Student: The starting design is a 63-residue minibinder: QLEELLKKAESLKGSYMRVFIQVIKNRGPTPRTVKTLETIAEEVEKGKGGYLNDNFDDDDDDQ

Its target is a bacterial YkgJ family cysteine cluster protein: MTELTDTLCLQCGLCCNGVLFADVRPERGDNSPLFAQHGPRVAQPCPAFNFADCKCAIYAERPSRCRKFECKQLLAVRTGKKTSEAALKKIREARKLANEVENLLEQLGFNEKRLPFSKRFQKCQRAAERGKISPDDLDSLADLQLAVHRLNALLAQEFYA

A model of the two together, with the target as the first chain:
């Protein structure tokens, strides 16, 4: 288990970087230092997450939600239903879609990297609803919509448990 | 054709689609926006999506 987590999650980061989750909140009795340092609701990308190596700075003392969550790829490898190589392929596919969403959001002017993807997308949608997206950017908005749809579909099917 | 496509897309349980559909109605369709809507609708019919994830669904679209 620990070696599988090291193999897959160190190449993933999706649980901590604002793609799978918008925030982390304490469960009853949750004494993680994350909440002492950052308050009772910690937005993602998580301040304890290191993007360079995908490591959590407080791994041994993670919030209860983080301890309990096991994505479908990790579960499938741990239970012998899929190889680590096949799981890594899905992880790379999800990261590629996430990068595409991020690039399109940046192109449209929504590049507040301290916010989770959902909030950046929401701001973009509200700007579009208010007529603040130029006609020249409508194709990029369409591309973003498709990328978000595909990312959501992949996460729902292959990652959320 | 467009009206049928918009009706199909509006039946999707996804608040993220609501704003995109409204933009198409307000600004008029383009070849890219129509193709995108068609692609999403086809993928949903094949079971690829149509449900919003907790991260993208639960953020705010439920007023």
């Amino acid at each position: 288990m620990t070696e599988l987590t090291d193999t897959l999650c160190l190449q993933c980061g999706l649980c901590c970087n604002g793609v799978l989750f918008a925030d982390v909140r304490p469960e009853r009795g949750d004494n993680s230092p994350l909440f002492a340092q950052h308050g009772p609701r910690v937005a993602q990308p998580c301040p304890a997450f290191n993007f360079a190596d995908c490591k959590c700075a407080i791994y041994a003392e993670r919030p209860s939600r983080c301890r309990k969550f096991e994505c479908k790829q990790l579960l499938a490898v741990r239970t012998g239903k899929k190889t680590s190589e096949a799981a890594l392929k899905k992880i790379r596919e999800a990261r590629k879609l996430a990068n595409e969403v991020e690039n399109l959001l940046e192109q449209l002017g929504f590049n507040e990297k301290r916010l989770p993807f959902s909030k950046r997308f929401q701001k973009c949608q509200r700007a579009a609803e208010r007529g603040k997206i130029s006609p020249d950017d409508l194709d990029s908005l369409a591309d973003l919509q498709l990328a978000v749809h595909r990312l959501n579909a992949l996460l729902a099917q292959e990652f959320y448990a | 054709q467009l009206e049928e496509l918009l009706k199909k897309a509006e039946s999707l349980k996804g608040s993220y689609m609501r704003v995109f559909i409204q933009v198409i109605k307000n600004r008029g369709p383009t070849p890219r926006t129509v193709k995108t809507l068609e692609t999403i609708a086809e993928e949903v019919e094949k079971g690829k999506g149509g449900y919003l994830n907790d991260n993208f669904d639960d953020d705010d679209d439920d007023q």

How does the binder sit?

Tutor: Its second and third helices lie against a helical face of the target running from F121 to R150. In the following binder loop, N55 hydrogen-bonds to the backbone of target G18, V19 and A22, while F56 nestles among target F117, F121, V148 and L151. All structures and binding effects here are computed, not measured. Residues numbered above 100 are the target's; the rest are the binder's unless stated otherwise.

Student: The first trial is Y16R/F20L. Y16 contacts F121 and V148, with backbone hydrogen bonds to Q125 and Q145; F20 rests on A142 and Q145. How is the favourability of binding affected?

Tutor: It is predicted to go up, making this the parent sequence. R16 lies along F121, Q145, V148 and H149, L20 keeps the phenylalanine's partners, and Q22 gains a hydrogen bond to the E129 backbone. Shedding bulky rings may let the helix settle better, though neither mutation can take sole credit.

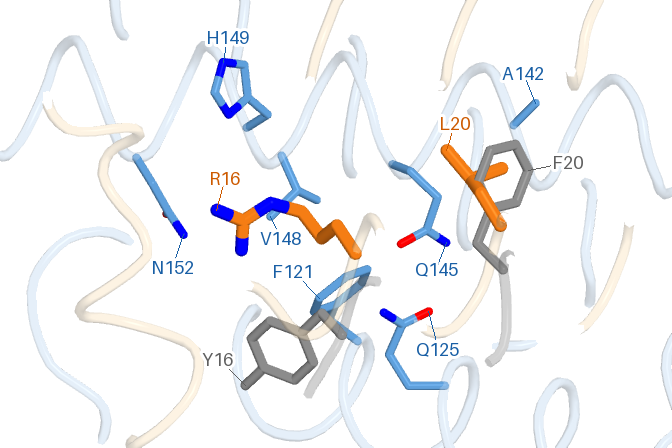
Y16R/F20L near target F121, A142 and Q145, with the old binder laid onto the new pose, old side chains gray, new ones orange and target residues blue. These views use one predicted model apiece and draw its polar contacts as dashes; only those that persist from model to model count as bonds in the text.

Student: L20 touches A142 and Q145, and Q22 has that bond to E129. Give me a call on L20Q/Q22T: keep, cut, or indifferent?

Tutor: Cut; predicted binding worsens. Q20 retains only A142, and T22 has no lasting contact. Either the lost hydrogen bond or a polar amide at a packing position could be responsible.

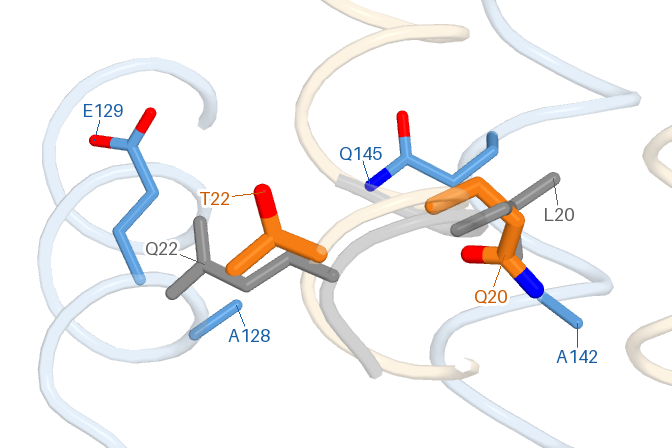
L20Q/Q22T beside target E129, A142 and Q145.

Student: R27 hydrogen-bonds to the I133 backbone and touches L138, while L52 grazes A156. Can I order R27Q/L52H without worrying about losing binding?

Tutor: Yes, binding is expected to improve, and this becomes the parent sequence. Q27 keeps both contacts and adds G131, V23 gains A128 and L141, and H52 finds no stable partner. The shorter, neutral glutamine may let the helix fit more closely, although L52H could contribute.

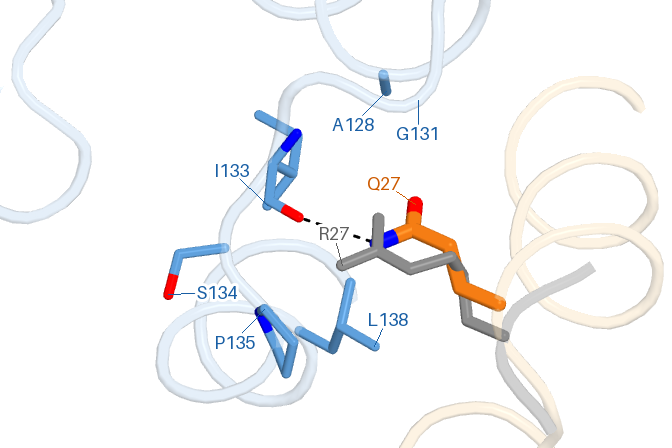
R27Q beside target G131, I133 and L138.

Student: G14, in a loop, has no regular contact, and V19 leans on Q125 and E129. Does G14R/V19T reduce the binder's hold?

Tutor: Yes, the modelled hold is reduced. T19 adds hydrogen bonds to both partners, but R16 loses Q145, and Y51 loses A153 and A156. Replacing a flexible glycine may strain the loop before the second helix.

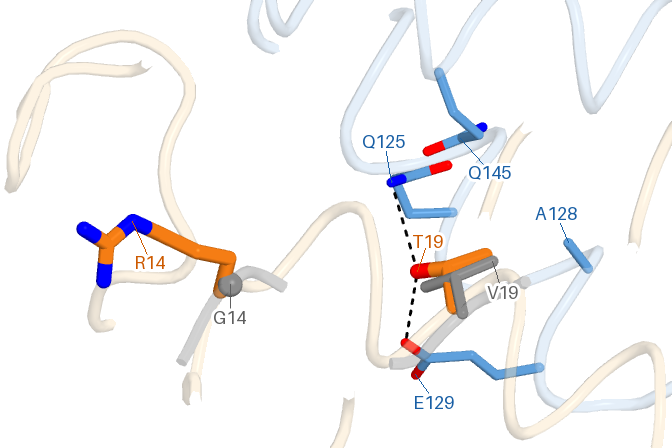
G14R/V19T with target Q125, E129 and Q145.

Student: T30 hydrogen-bonds to D139, while R32 touches D139 and forms a salt bridge with D143. Would T30I/R32L outcompete the parent sequence?

Tutor: No, it is predicted to lose by a wide margin. The variant cannot be placed reliably, so its contacts are unknown. Hydrophobic side chains probably make poor substitutes for polar partners at this acidic patch.

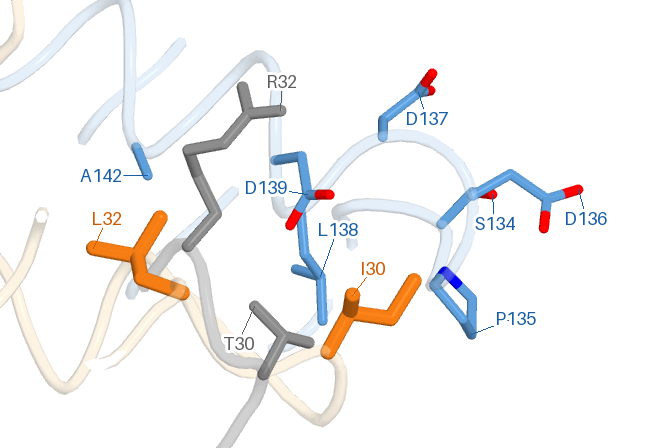
T30I/R32L laid onto the earlier design's pose, near target D136, L138 and D139.

Student: Q27 contacts G131, L138 and the I133 backbone; E43 hydrogen-bonds to H149 and pairs with R150. Is Q27N/E43A predicted to bind more strongly?

Tutor: No, it is predicted to bind more weakly. N27 reaches only L138, and A43 just brushes H149. Both shortened side chains give up polar bonds, so either could account for the decline.

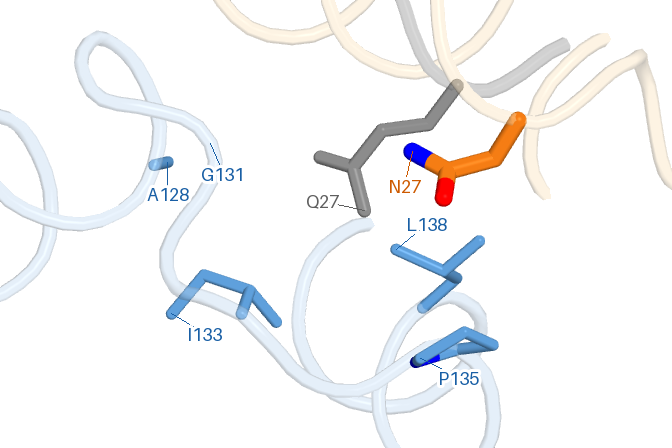
Q27N beside target G131, I133 and L138.

Student: V19 sits against Q125 and E129, and L20 against A142 and Q145. What does V19I/L20Q do to the favourability of binding?

Tutor: It goes down sharply in the prediction. The binder shifts: I19 now meets H149, Q20 scarcely reaches Q145, and R16 loses Q145, V148 and H149. L20Q has now appeared in two losing pairs, suggesting that this position prefers a hydrophobic residue. The larger isoleucine may add to the disruption.

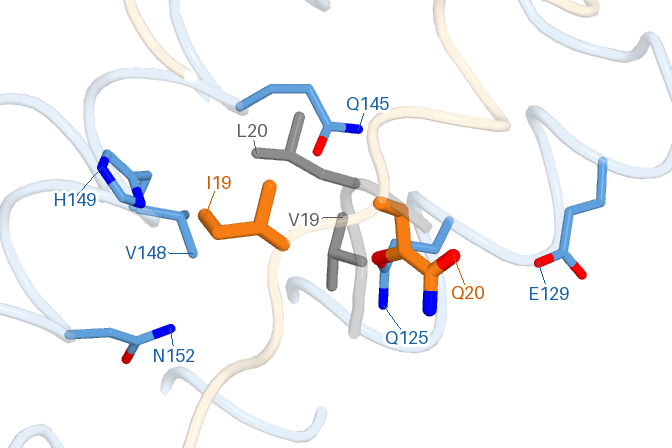
V19I/L20Q near target Q125, Q145 and H149, with the old binder laid onto the new pose.

Student: R16 spans F121, Q145, V148 and H149, and E43 bonds with H149 and R150. Keep, cut, or indifferent on R16Y/E43Y?

Tutor: Cut; computed binding worsens. Y16 trades Q145 for a hydrogen bond to N152. Y43 still touches H149, but without the hydrogen bond or the R150 salt bridge. Losing that charge pair is a plausible cause, though Y16 may share the blame.

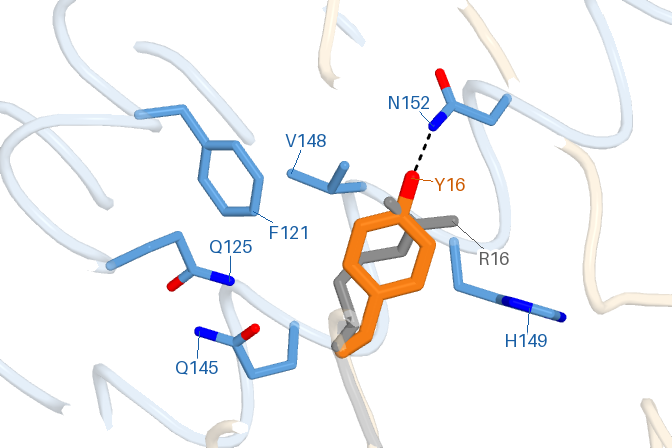
R16Y among target F121, V148, H149 and N152.

Student: I40 contacts Q145, L146 and H149. N55 hydrogen-bonds to S118, Y160 and the backbone of target G18, V19 and A22. Can I safely order I40Q/N55D?

Tutor: No, binding is expected to drop steeply. Q40 keeps only H149, and D55 leaves its site, merely skimming N152. Aspartate lacks asparagine's side-chain hydrogen-bond donor, which may spoil the fit to the target backbone, while glutamine may pack less well than isoleucine.

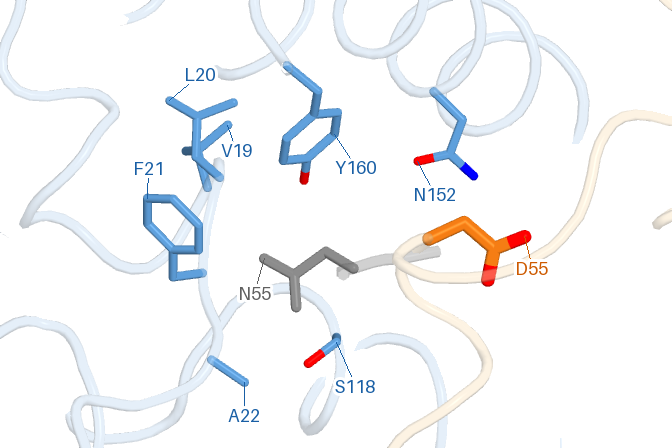
N55D with target V19, F21, A22, S118 and N152.

Student: R16 lies across F121, Q145, V148 and H149, while K48 grazes H149 and Q157. Does R16Q/K48E loosen the hold?

Tutor: No, the predicted hold is essentially unaffected, so the parent sequence stays. Q16 keeps all but F121, and E48 lightly touches H149 and A153. Neither positive charge seems essential.

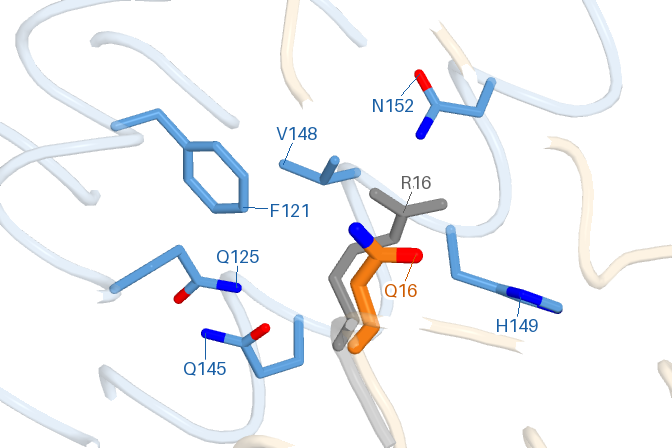
R16Q among target F121, Q145, V148 and H149.

Student: P31 has no persistent contact, and T33 touches L138. Would P31E/T33L outcompete the parent sequence?

Tutor: Plausibly not; they look evenly matched in the prediction, so neither mutation is kept. E31 stays unengaged, while L33 reaches both L138 and A142. The extra hydrophobic contact brings no evident net benefit.

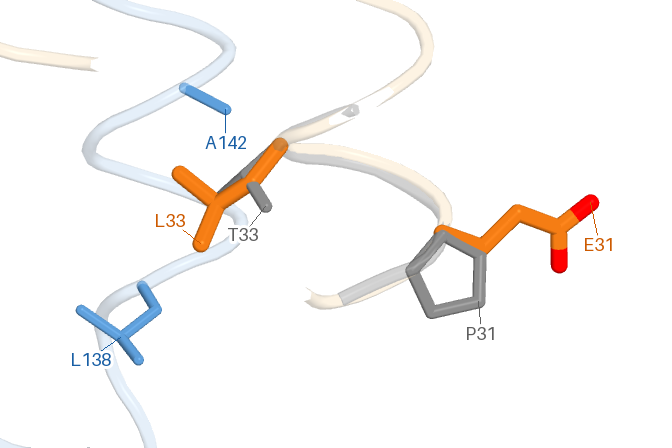
P31E/T33L with target L138 and A142.

Student: T39 brushes L146 and R150, and D54 rests on target F21 and Y160. Is T39I/D54E predicted to bind more strongly?

Tutor: No, predicted binding is comparable, and the parent sequence stands. Both replacements keep the same contacts, which probably explains the tie.

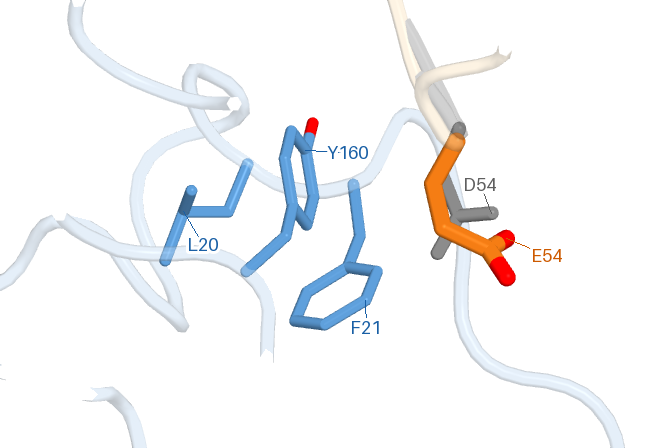
D54E beside target L20, F21 and Y160.

Student: R16 contacts F121, Q145, V148 and H149; Q27 bonds to the I133 backbone and touches G131 and L138. How does R16Y/Q27F affect the favourability of binding?

Tutor: It is computed to go down. Y16 again exchanges Q145 for N152. F27 lies against G131, P135 and L138 without the backbone bond, and V23 loses A128 and L141. The same losses accompanied N27, suggesting that glutamine suits this site, though tyrosine at 16 also remains suspect.

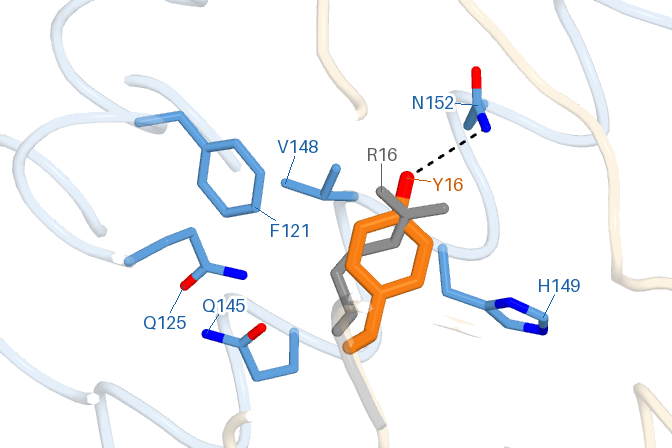
R16Y with target F121, Q145, H149 and N152.

Student: V19 touches Q125 and E129, and D54 touches target F21 and Y160. What is your call on V19T/D54E?

Tutor: Indifferent; modelled binding is flat, and neither is carried forward. T19 again hydrogen-bonds to Q125 and E129, and E54 keeps the aspartate's neighbours. Since T19 is tolerated here, G14R is the likelier cause of the earlier G14R/V19T decline.

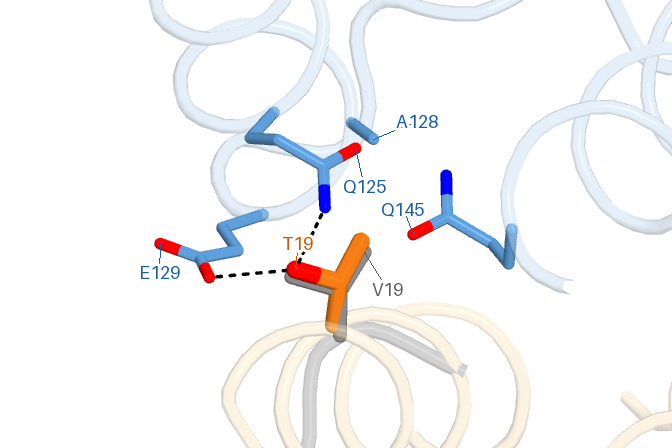
V19T beside target Q125, A128 and E129.

Student: R16L/D54T replaces the arginine on F121, Q145, V148 and H149, and the aspartate on target F21 and Y160. Can I order it without losing binding?

Tutor: Yes, binding is expected to hold steady, leaving the parent sequence in place. L16 keeps all but Q145, while T54 touches Y160 and hydrogen-bonds to N152. Position 16 appears to rely more on packing than on charge.

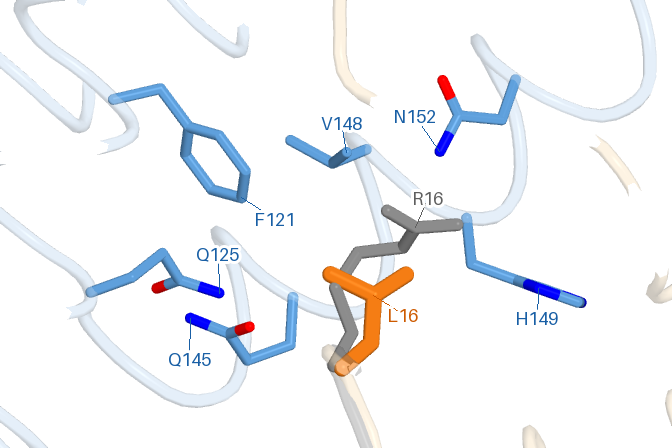
R16L among target F121, V148 and H149.

Student: R16 has those same partners, and F56 sits among F117, S118, F121, V148, L151 and N152. Does R16E/F56Y weaken the hold?

Tutor: No, the computed hold is about the same, so the parent sequence remains. E16 keeps Q145, V148 and H149. Y56 moves onto target L20, F21 and A22, hydrogen-bonding to the backbone of target G18 and V19. The contacts do not readily explain why such a rearrangement costs so little.

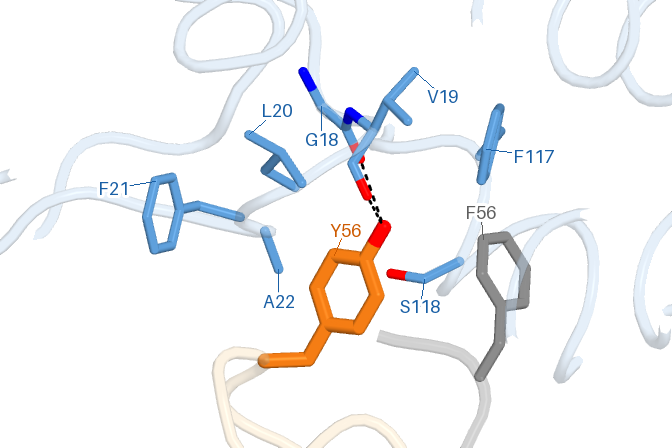
F56Y near target G18, V19, F21 and F117, with the old binder laid onto the new pose.

Student: Which design is best overall?

Tutor: The one carrying Y16R/F20L/R27Q/L52H, which has a confidently modelled interface and is predicted to bind far better than the start: QLEELLKKAESLKGSRMRVLIQVIKNQGPTPRTVKTLETIAEEVEKGKGGYHNDNFDDDDDDQ

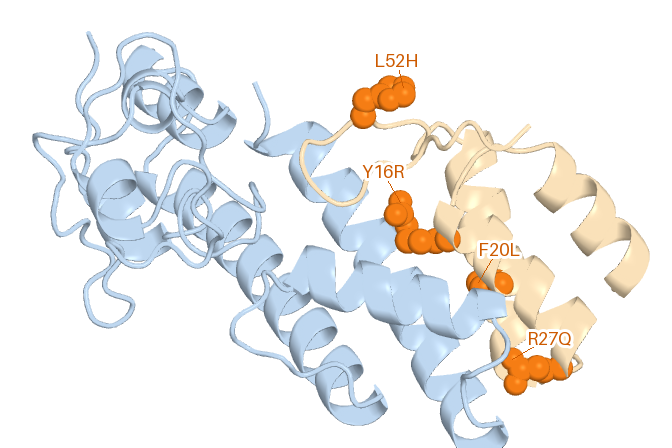
The whole final complex, with the target pale blue, the binder pale orange and the Y16R/F20L/R27Q/L52H side chains as orange spheres.

Student: So what does this target want from a binder?

Tutor: Mutations came in pairs, so individual preferences are inferences. On the second helix, the predictions favor a non-aromatic side chain at 16 lying along V148 and H149, whatever its charge. They also favor leucine at 20 against A142 and Q145, and glutamine at 27 reaching the I133 backbone, with V23 packed nearby.

Further along, they favor complementary polar partners: T30 and R32 for the acidic D139 and D143, and E43 for H149 and R150. Hydrophobic I40 and the N55 amide against the target's loop backbone both look worth preserving. F56 fills a hydrophobic site, though tyrosine is tolerated in a different arrangement.

The predictions argue against glutamine at 20, tyrosine at 16, arginine in place of G14, and mutations that strip away the salt bridges or the backbone hydrogen bonds made by Q27 and N55.